Our target is a RelE/StbE family addiction module toxin from Parabacteroides. Its site is a mostly helical surface, with a small contribution from a strand, where aromatic side chains lie among polar and charged ones. Every structure and binding outcome we will consider is computed rather than measured.

Here is the target: MEIVWSSFATEGLFSILEYVETDFGSRVSQRVYTDIMGYIETLTKFPNLGIHDDIFSTETLEVRYLLCKQNIIYYLIYKETIYLLSIANSNQSSDRIRKVIADYLRLYK

We start from this antibody Fv: VH: EVQLEESGPELVKPGASVKISCKASGYFFPVYQLNWLRQKPGQGLEWIGWVRAGFINYNEKFKDKATLTADTSSSIVYMHLSSLTSDDNAVYFCTRHRQHGGFDYWGEGTLLTVSS VL: DILMTQTPLSLPVSLGDQASISCRSSQSLINYYGYNRLEWYLQKPGQSPTLLIYKGSNRHSGVPDRFSGSGSGTDFTLKISRVEAEDLGVYYCFQSVSSPYTFGAGTKLEVK

Predicted complex (target, then binder):
């Protein structure tokens, strides 16, 4: 199954990695990168691996999330394609994440 | 220690192409945007584009002039400049951009001279 | 494209003076995370630029505390409380909130 990255998911991933490299060094940042990318690769084979998200899902769009340690990967499945909506540390504000997901979902009504 | 090592100065004829490089060391290469900037003699700075972990973003102004590629295994970013004219005379900088800190490390610049 | 307008373009000073440089953007520089994607750079003659300020007001490591950045959204200011000889050169503001990323035209800080 194909994966499409939203700009917010891309920015979220590299924001996490910058903070990890700053606070814990390049080896830890490389491990976090490899772990997250491994979870995303697993979604290409098992797209329903994540937990169904009742808040953002609609009758036509199924939103799921996957926990990678302290990081949350929000995605949806639409027409046999996985759309990565957000990648964020669990300590980030849920209001900001909700707003970005809601804005993204308006484009795919 | 973070270092960005640019390839040396280039002297080329009009109509030619050139490929300049930036080798990064001292950090986990995919984490940060590696950017190319242009500065014409006596002028300001222009953003050309960046590469990060297989993602590429171009200034539309340069999309037909510049092609960015990367060799992740060797931590090198390349910029191919095509159809060169005297308008391309400039110093070309590579620099690392952090989302939470700006352009914190710079190469020394690659002088490109296009002469008839 | 976001237009970045610096004023003044040339700023003659005596050493020890305070200097103030303005940067105004045609659009808000606040990103999804709520911070300003605005940076200030100094380029001394014959050198690569160096980072002074990021996120509008944060000093980069090693930058003297006589440099300060302020402002938000579309209106930003760089201040130098006491200009020293090493501060002379061209100052640029820069935005990375929207592609294409853009610089101001520069402000040349010079003696007299």

The prefixes H: and L: mark the binder's heavy and light chains, and target residues carry no prefix. Numbering runs sequentially along each chain. Each mutant is made from the best design so far and compared with it.

We begin in CDR-L1 with L:Y33E, which leaves predicted binding about the same. The tyrosine rests against R96 and makes a backbone hydrogen bond to it. Glutamate keeps the contact but bonds to S15 instead, while L:Y32 gains a hydrogen bond to the backbone of G12. The exchange seems even, and we keep the starting design.

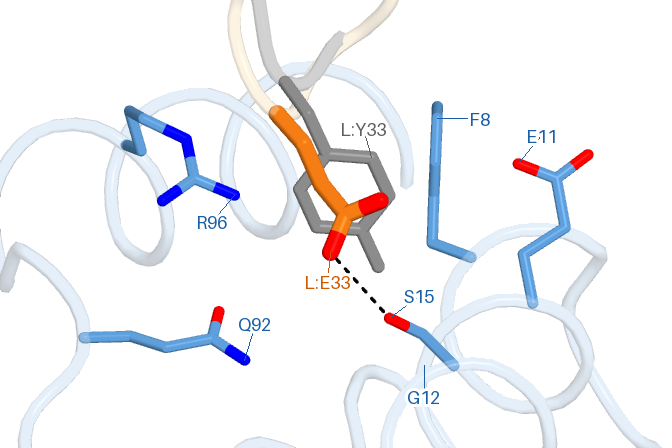
L:Y33E, with the old side chain in gray, the new one in orange, and target residues including G12, S15 and R96 in blue. Dashes in these pictures mark polar contacts in a single prediction; the text follows the consensus of the predictions, so the two can differ.

H:P30F, in CDR-H1, underperforms in silico. Proline only grazes F14, and the much larger phenylalanine merely grazes F14 and Y33. These contacts do not explain the loss, though proline may help shape the loop. It stays.

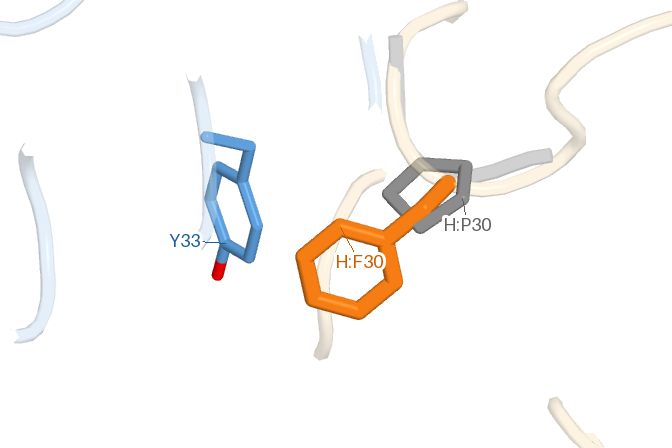
H:P30F beside target residue Y33.

Back in CDR-L1, L:Y32N makes little difference in silico. The tyrosine lies against F8 and V100, whereas asparagine gives up both and just brushes R96. That packing apparently contributes little in this design, and the change is set aside.

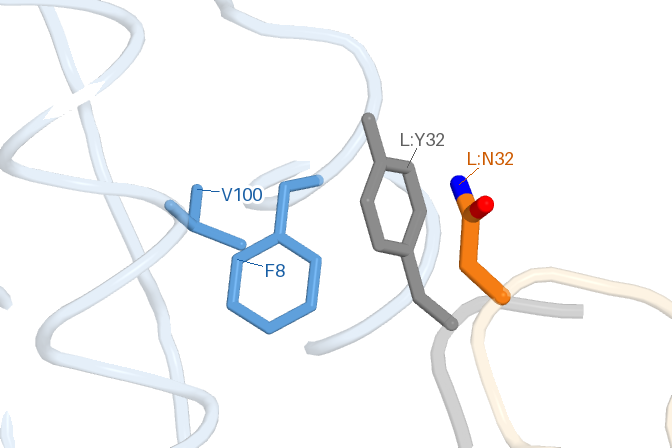
L:Y32N with target residues F8 and V100.

H:G54F, in CDR-H2, is predicted to stabilize the complex. Glycine has no lasting contact with the target, but phenylalanine reaches W5 and M37. Covering these nonpolar side chains plausibly outweighs the hydrogen bonds lost elsewhere, from H:Y32 to E21 and from L:Y33 to R96. We carry H:G54F forward.

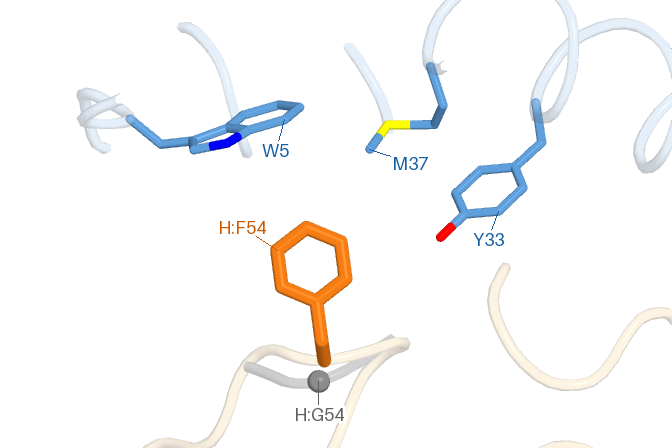
H:G54F with target residues W5, Y33 and M37.

The CDR-H1 mutant H:Y27Q is predicted to bind more weakly. Tyrosine and glutamine both only skim E21 and S26, so the contacts offer no clear reason. We retain the tyrosine.

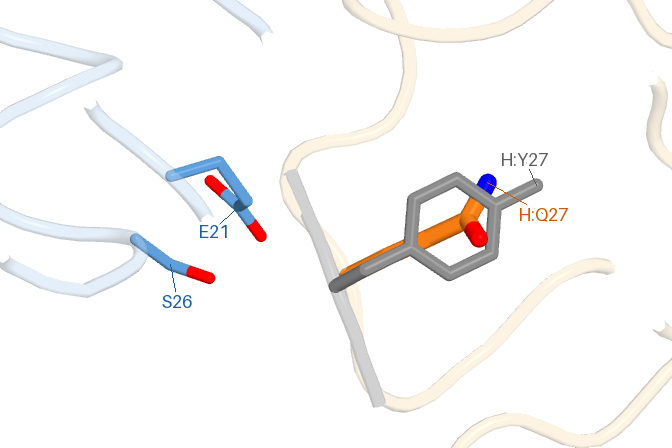
H:Y27Q near target residues E21 and S26.

In CDR-H3, H:Q99R performs about as well in silico as the best design so far. Glutamine contacts E11 and S15 and hydrogen-bonds to the backbone of E11. Arginine forms a salt bridge with E11 and adds packing against E18, but neighboring H:H100 loses its hold on S15 and its backbone hydrogen bond to E18. The gains and losses may cancel, and the change is not kept.

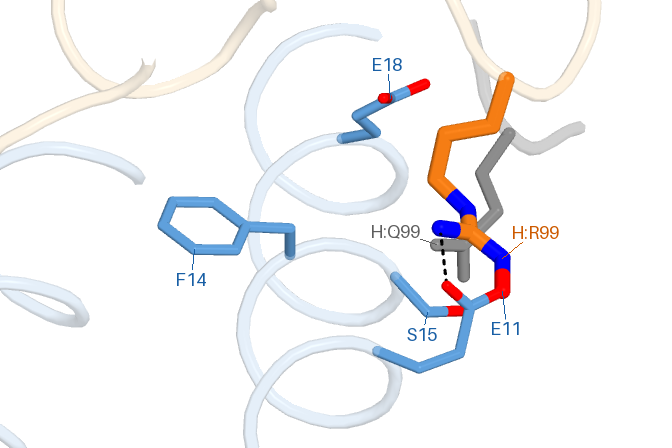
H:Q99R among target residues E11, F14, S15 and E18.

H:F28H, in CDR-H1, is predicted to destabilize the complex greatly. Phenylalanine lies across S26, S29, Q30 and Y33. Histidine hydrogen-bonds to S29, and H:R98 gains a bond to T22, but the packing against Y33 and the backbone hydrogen bond to S26 disappear. This patch seems to prefer a nonpolar ring despite its polar residues, so phenylalanine remains.

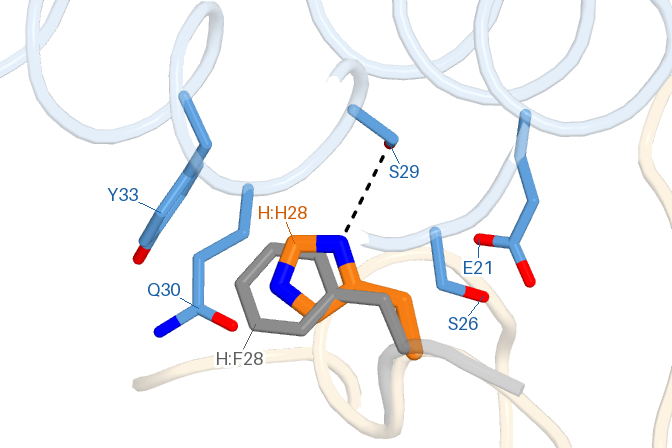
H:F28H with target residues E21, S26, S29, Q30 and Y33.

Returning to CDR-H3, H:Q99M outperforms the best design so far in silico. Methionine gives up glutamine's hydrogen bond to E11, yet still contacts E11 and S15, preserves the backbone bond to E18, and now reaches F14. Elsewhere, L:Y32 gains a hydrogen bond to D103 and H:H100 loses its packing against S15. A flexible nonpolar chain meeting the F14 ring is a likely source of the benefit. H:Q99M joins H:G54F.

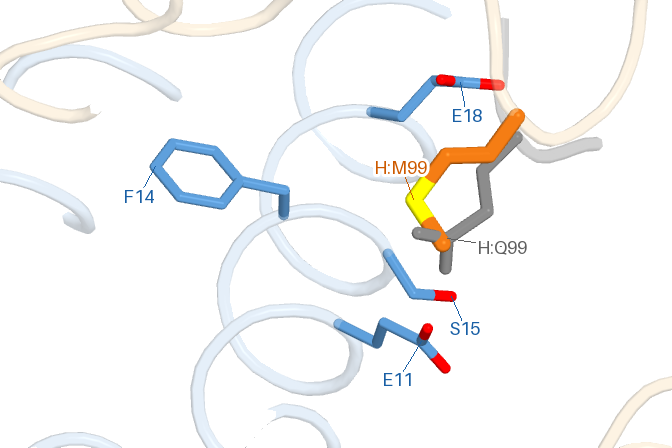
H:Q99M among target residues E11, F14, S15 and E18.

Next door, the H:H100Y mutant is predicted to bind more tightly. Histidine hydrogen-bonds to S15, leans on E18 and makes a backbone bond to it, while tyrosine has only glancing contact with either. L:Y32 gains a hydrogen bond to K99, so the benefit could be indirect, but the local contacts do not account for it. We adopt H:H100Y.

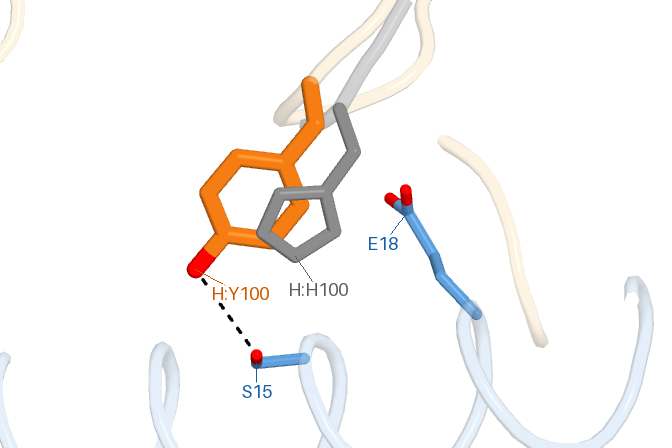
H:H100Y beside target residues S15 and E18.

H:R52P, in CDR-H2, underperforms by a wide margin in silico. Both residues contact F14, and new interactions appear elsewhere: H:Y32 with E21, H:Q33 with F14, and H:W50 with T10. However, H:F28 loses its backbone bonds to E21 and S26 and its packing against S26. Proline restricts the backbone and may shift how the heavy chain sits. We keep arginine.

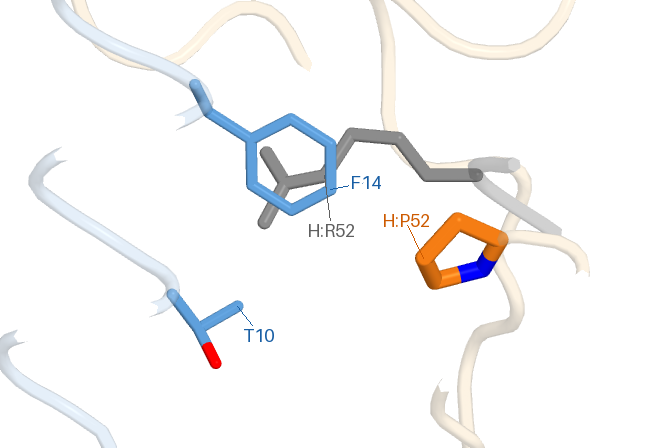
H:R52P with target residues T10 and F14.

With H:F54M, in the same loop, predicted binding hardly moves. Phenylalanine covers W5 and M37, whereas methionine holds only M37. Close contact with W5 thus seems dispensable at this position, though phenylalanine stays in the design.

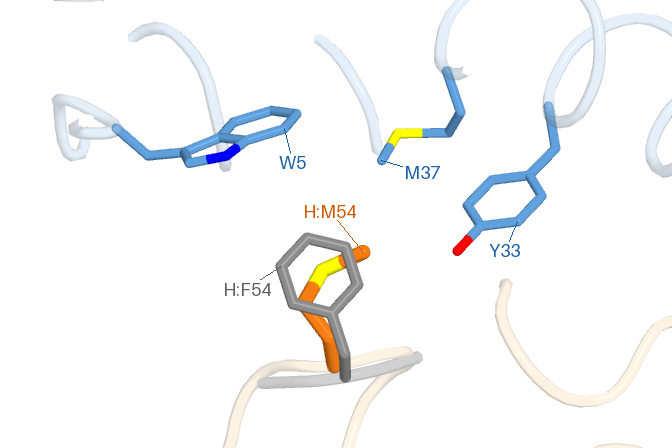
H:F54M with target residues W5, Y33 and M37.

The CDR-H1 mutant H:F28N is predicted to bind far more weakly. Asparagine hydrogen-bonds to E21 and S29 but lacks phenylalanine's backbone bonds and its packing against S29, Q30 and Y33. Elsewhere, H:R52 gains a salt bridge with E18, while H:F54 loses W5 and L:Y32 loses its bond to K99. As with histidine, new polar interactions appear unable to replace the phenyl ring, and we discard the change.

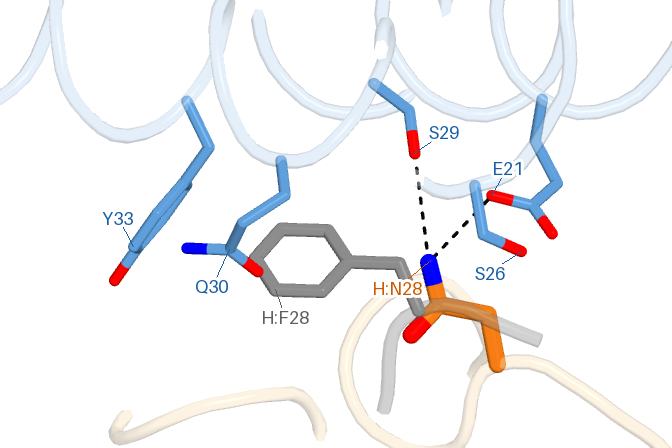
H:F28N with target residues E21, S26, S29, Q30 and Y33.

One position earlier, H:Y27L is predicted to destabilize the complex severely. Leucine, like tyrosine, scarcely meets E21 and S26. H:V31 loses contact with E21, and L:Y32 trades its K99 hydrogen bond for bonds to the backbone of K99 and V100. Since neither polar glutamine nor nonpolar leucine can stand in, the tyrosine may support the loop's shape. We leave it in place.

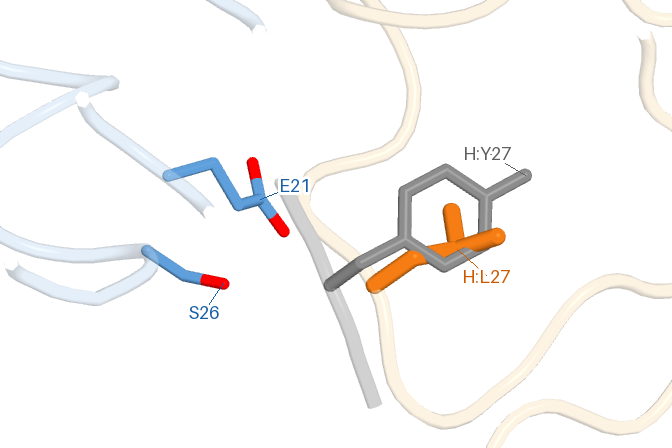
H:Y27L near target residues E21 and S26.

In CDR-H2, H:F54I comes out roughly level in silico. Where phenylalanine presses against W5 and M37, isoleucine only brushes these and Y33. Taken with the methionine result, this suggests that having a sizable nonpolar residue in place of glycine matters more than its exact fit. The best design so far is unchanged.

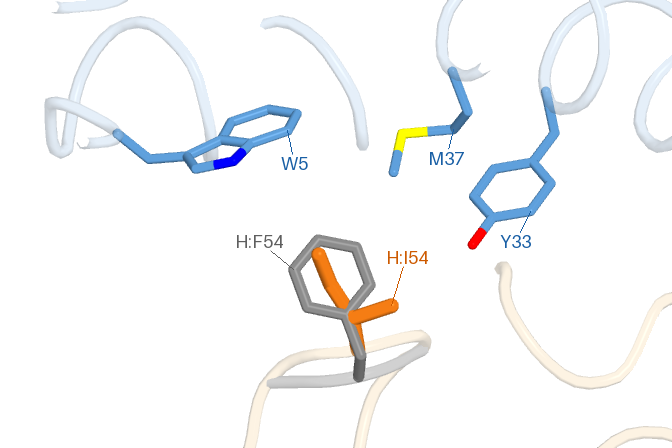
H:F54I with target residues W5, Y33 and M37.

H:R98Y, in CDR-H3, underperforms in silico. Arginine makes slight contact with E18 and T22, tyrosine only with E18, and L:Y32 loses its packing against D103. Removing a positive charge near an acidic residue may be the cost, although such faint contacts cannot settle it. Arginine stays.

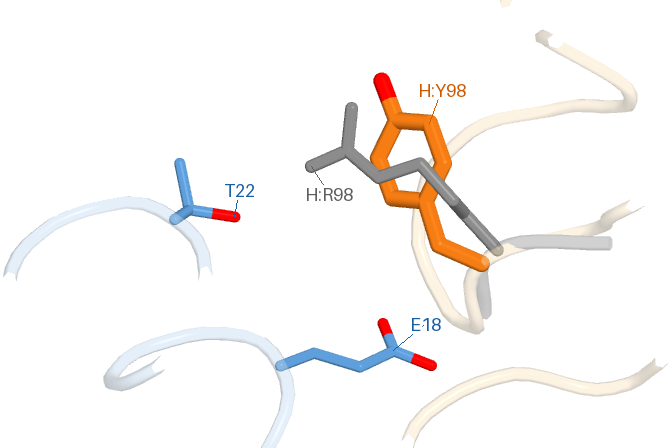
H:R98Y beside target residues E18 and T22.

The best design overall combines H:G54F, H:Q99M and H:H100Y. It far outperforms the starting design in silico, and its interface is modelled with confidence.

Here is its sequence: VH: EVQLEESGPELVKPGASVKISCKASGYFFPVYQLNWLRQKPGQGLEWIGWVRAFFINYNEKFKDKATLTADTSSSIVYMHLSSLTSDDNAVYFCTRHRMYGGFDYWGEGTLLTVSS VL: DILMTQTPLSLPVSLGDQASISCRSSQSLINYYGYNRLEWYLQKPGQSPTLLIYKGSNRHSGVPDRFSGSGSGTDFTLKISRVEAEDLGVYYCFQSVSSPYTFGAGTKLEVK

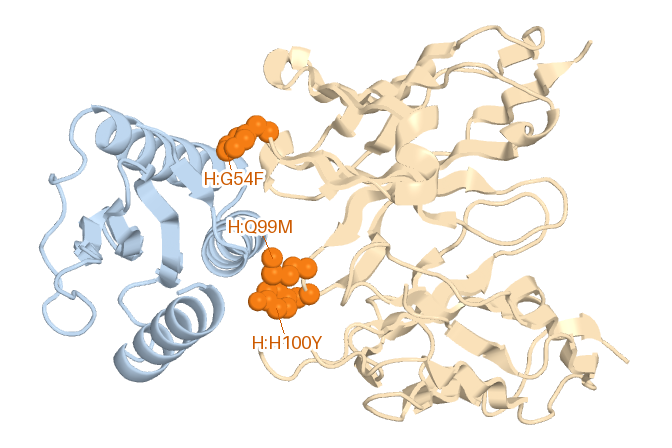
The whole final complex, with the target in pale blue, the binder in pale orange, and the side chains from H:G54F, H:Q99M and H:H100Y as orange spheres.

So what does this target want? The predictions favor an interface carried mainly by the heavy chain. They favor phenylalanine at H:28, spanning S26 to Y33, and a sizable nonpolar residue at H:54, near W5 and M37, where phenylalanine, methionine and isoleucine do about equally well. At H:99 they favor methionine, which joins H:R52, H:A53 and H:F55 around F14, and at H:100 tyrosine over histidine, for reasons that remain unclear. H:V31 and H:Y32 cover E18 and E21 but are not varied here. L:Y32 reaches F8, K99, V100 and D103, although the light-chain changes tried in the starting design are neutral.

The predictions argue against polar replacements at H:28, proline at H:52, and assuming that H:Y27, H:P30 and H:R98 are free to change because they hardly meet the target. Above all, they favor covering the target's nonpolar side chains while preserving CDR-H1, since an added hydrogen bond or salt bridge does not reliably improve predicted binding.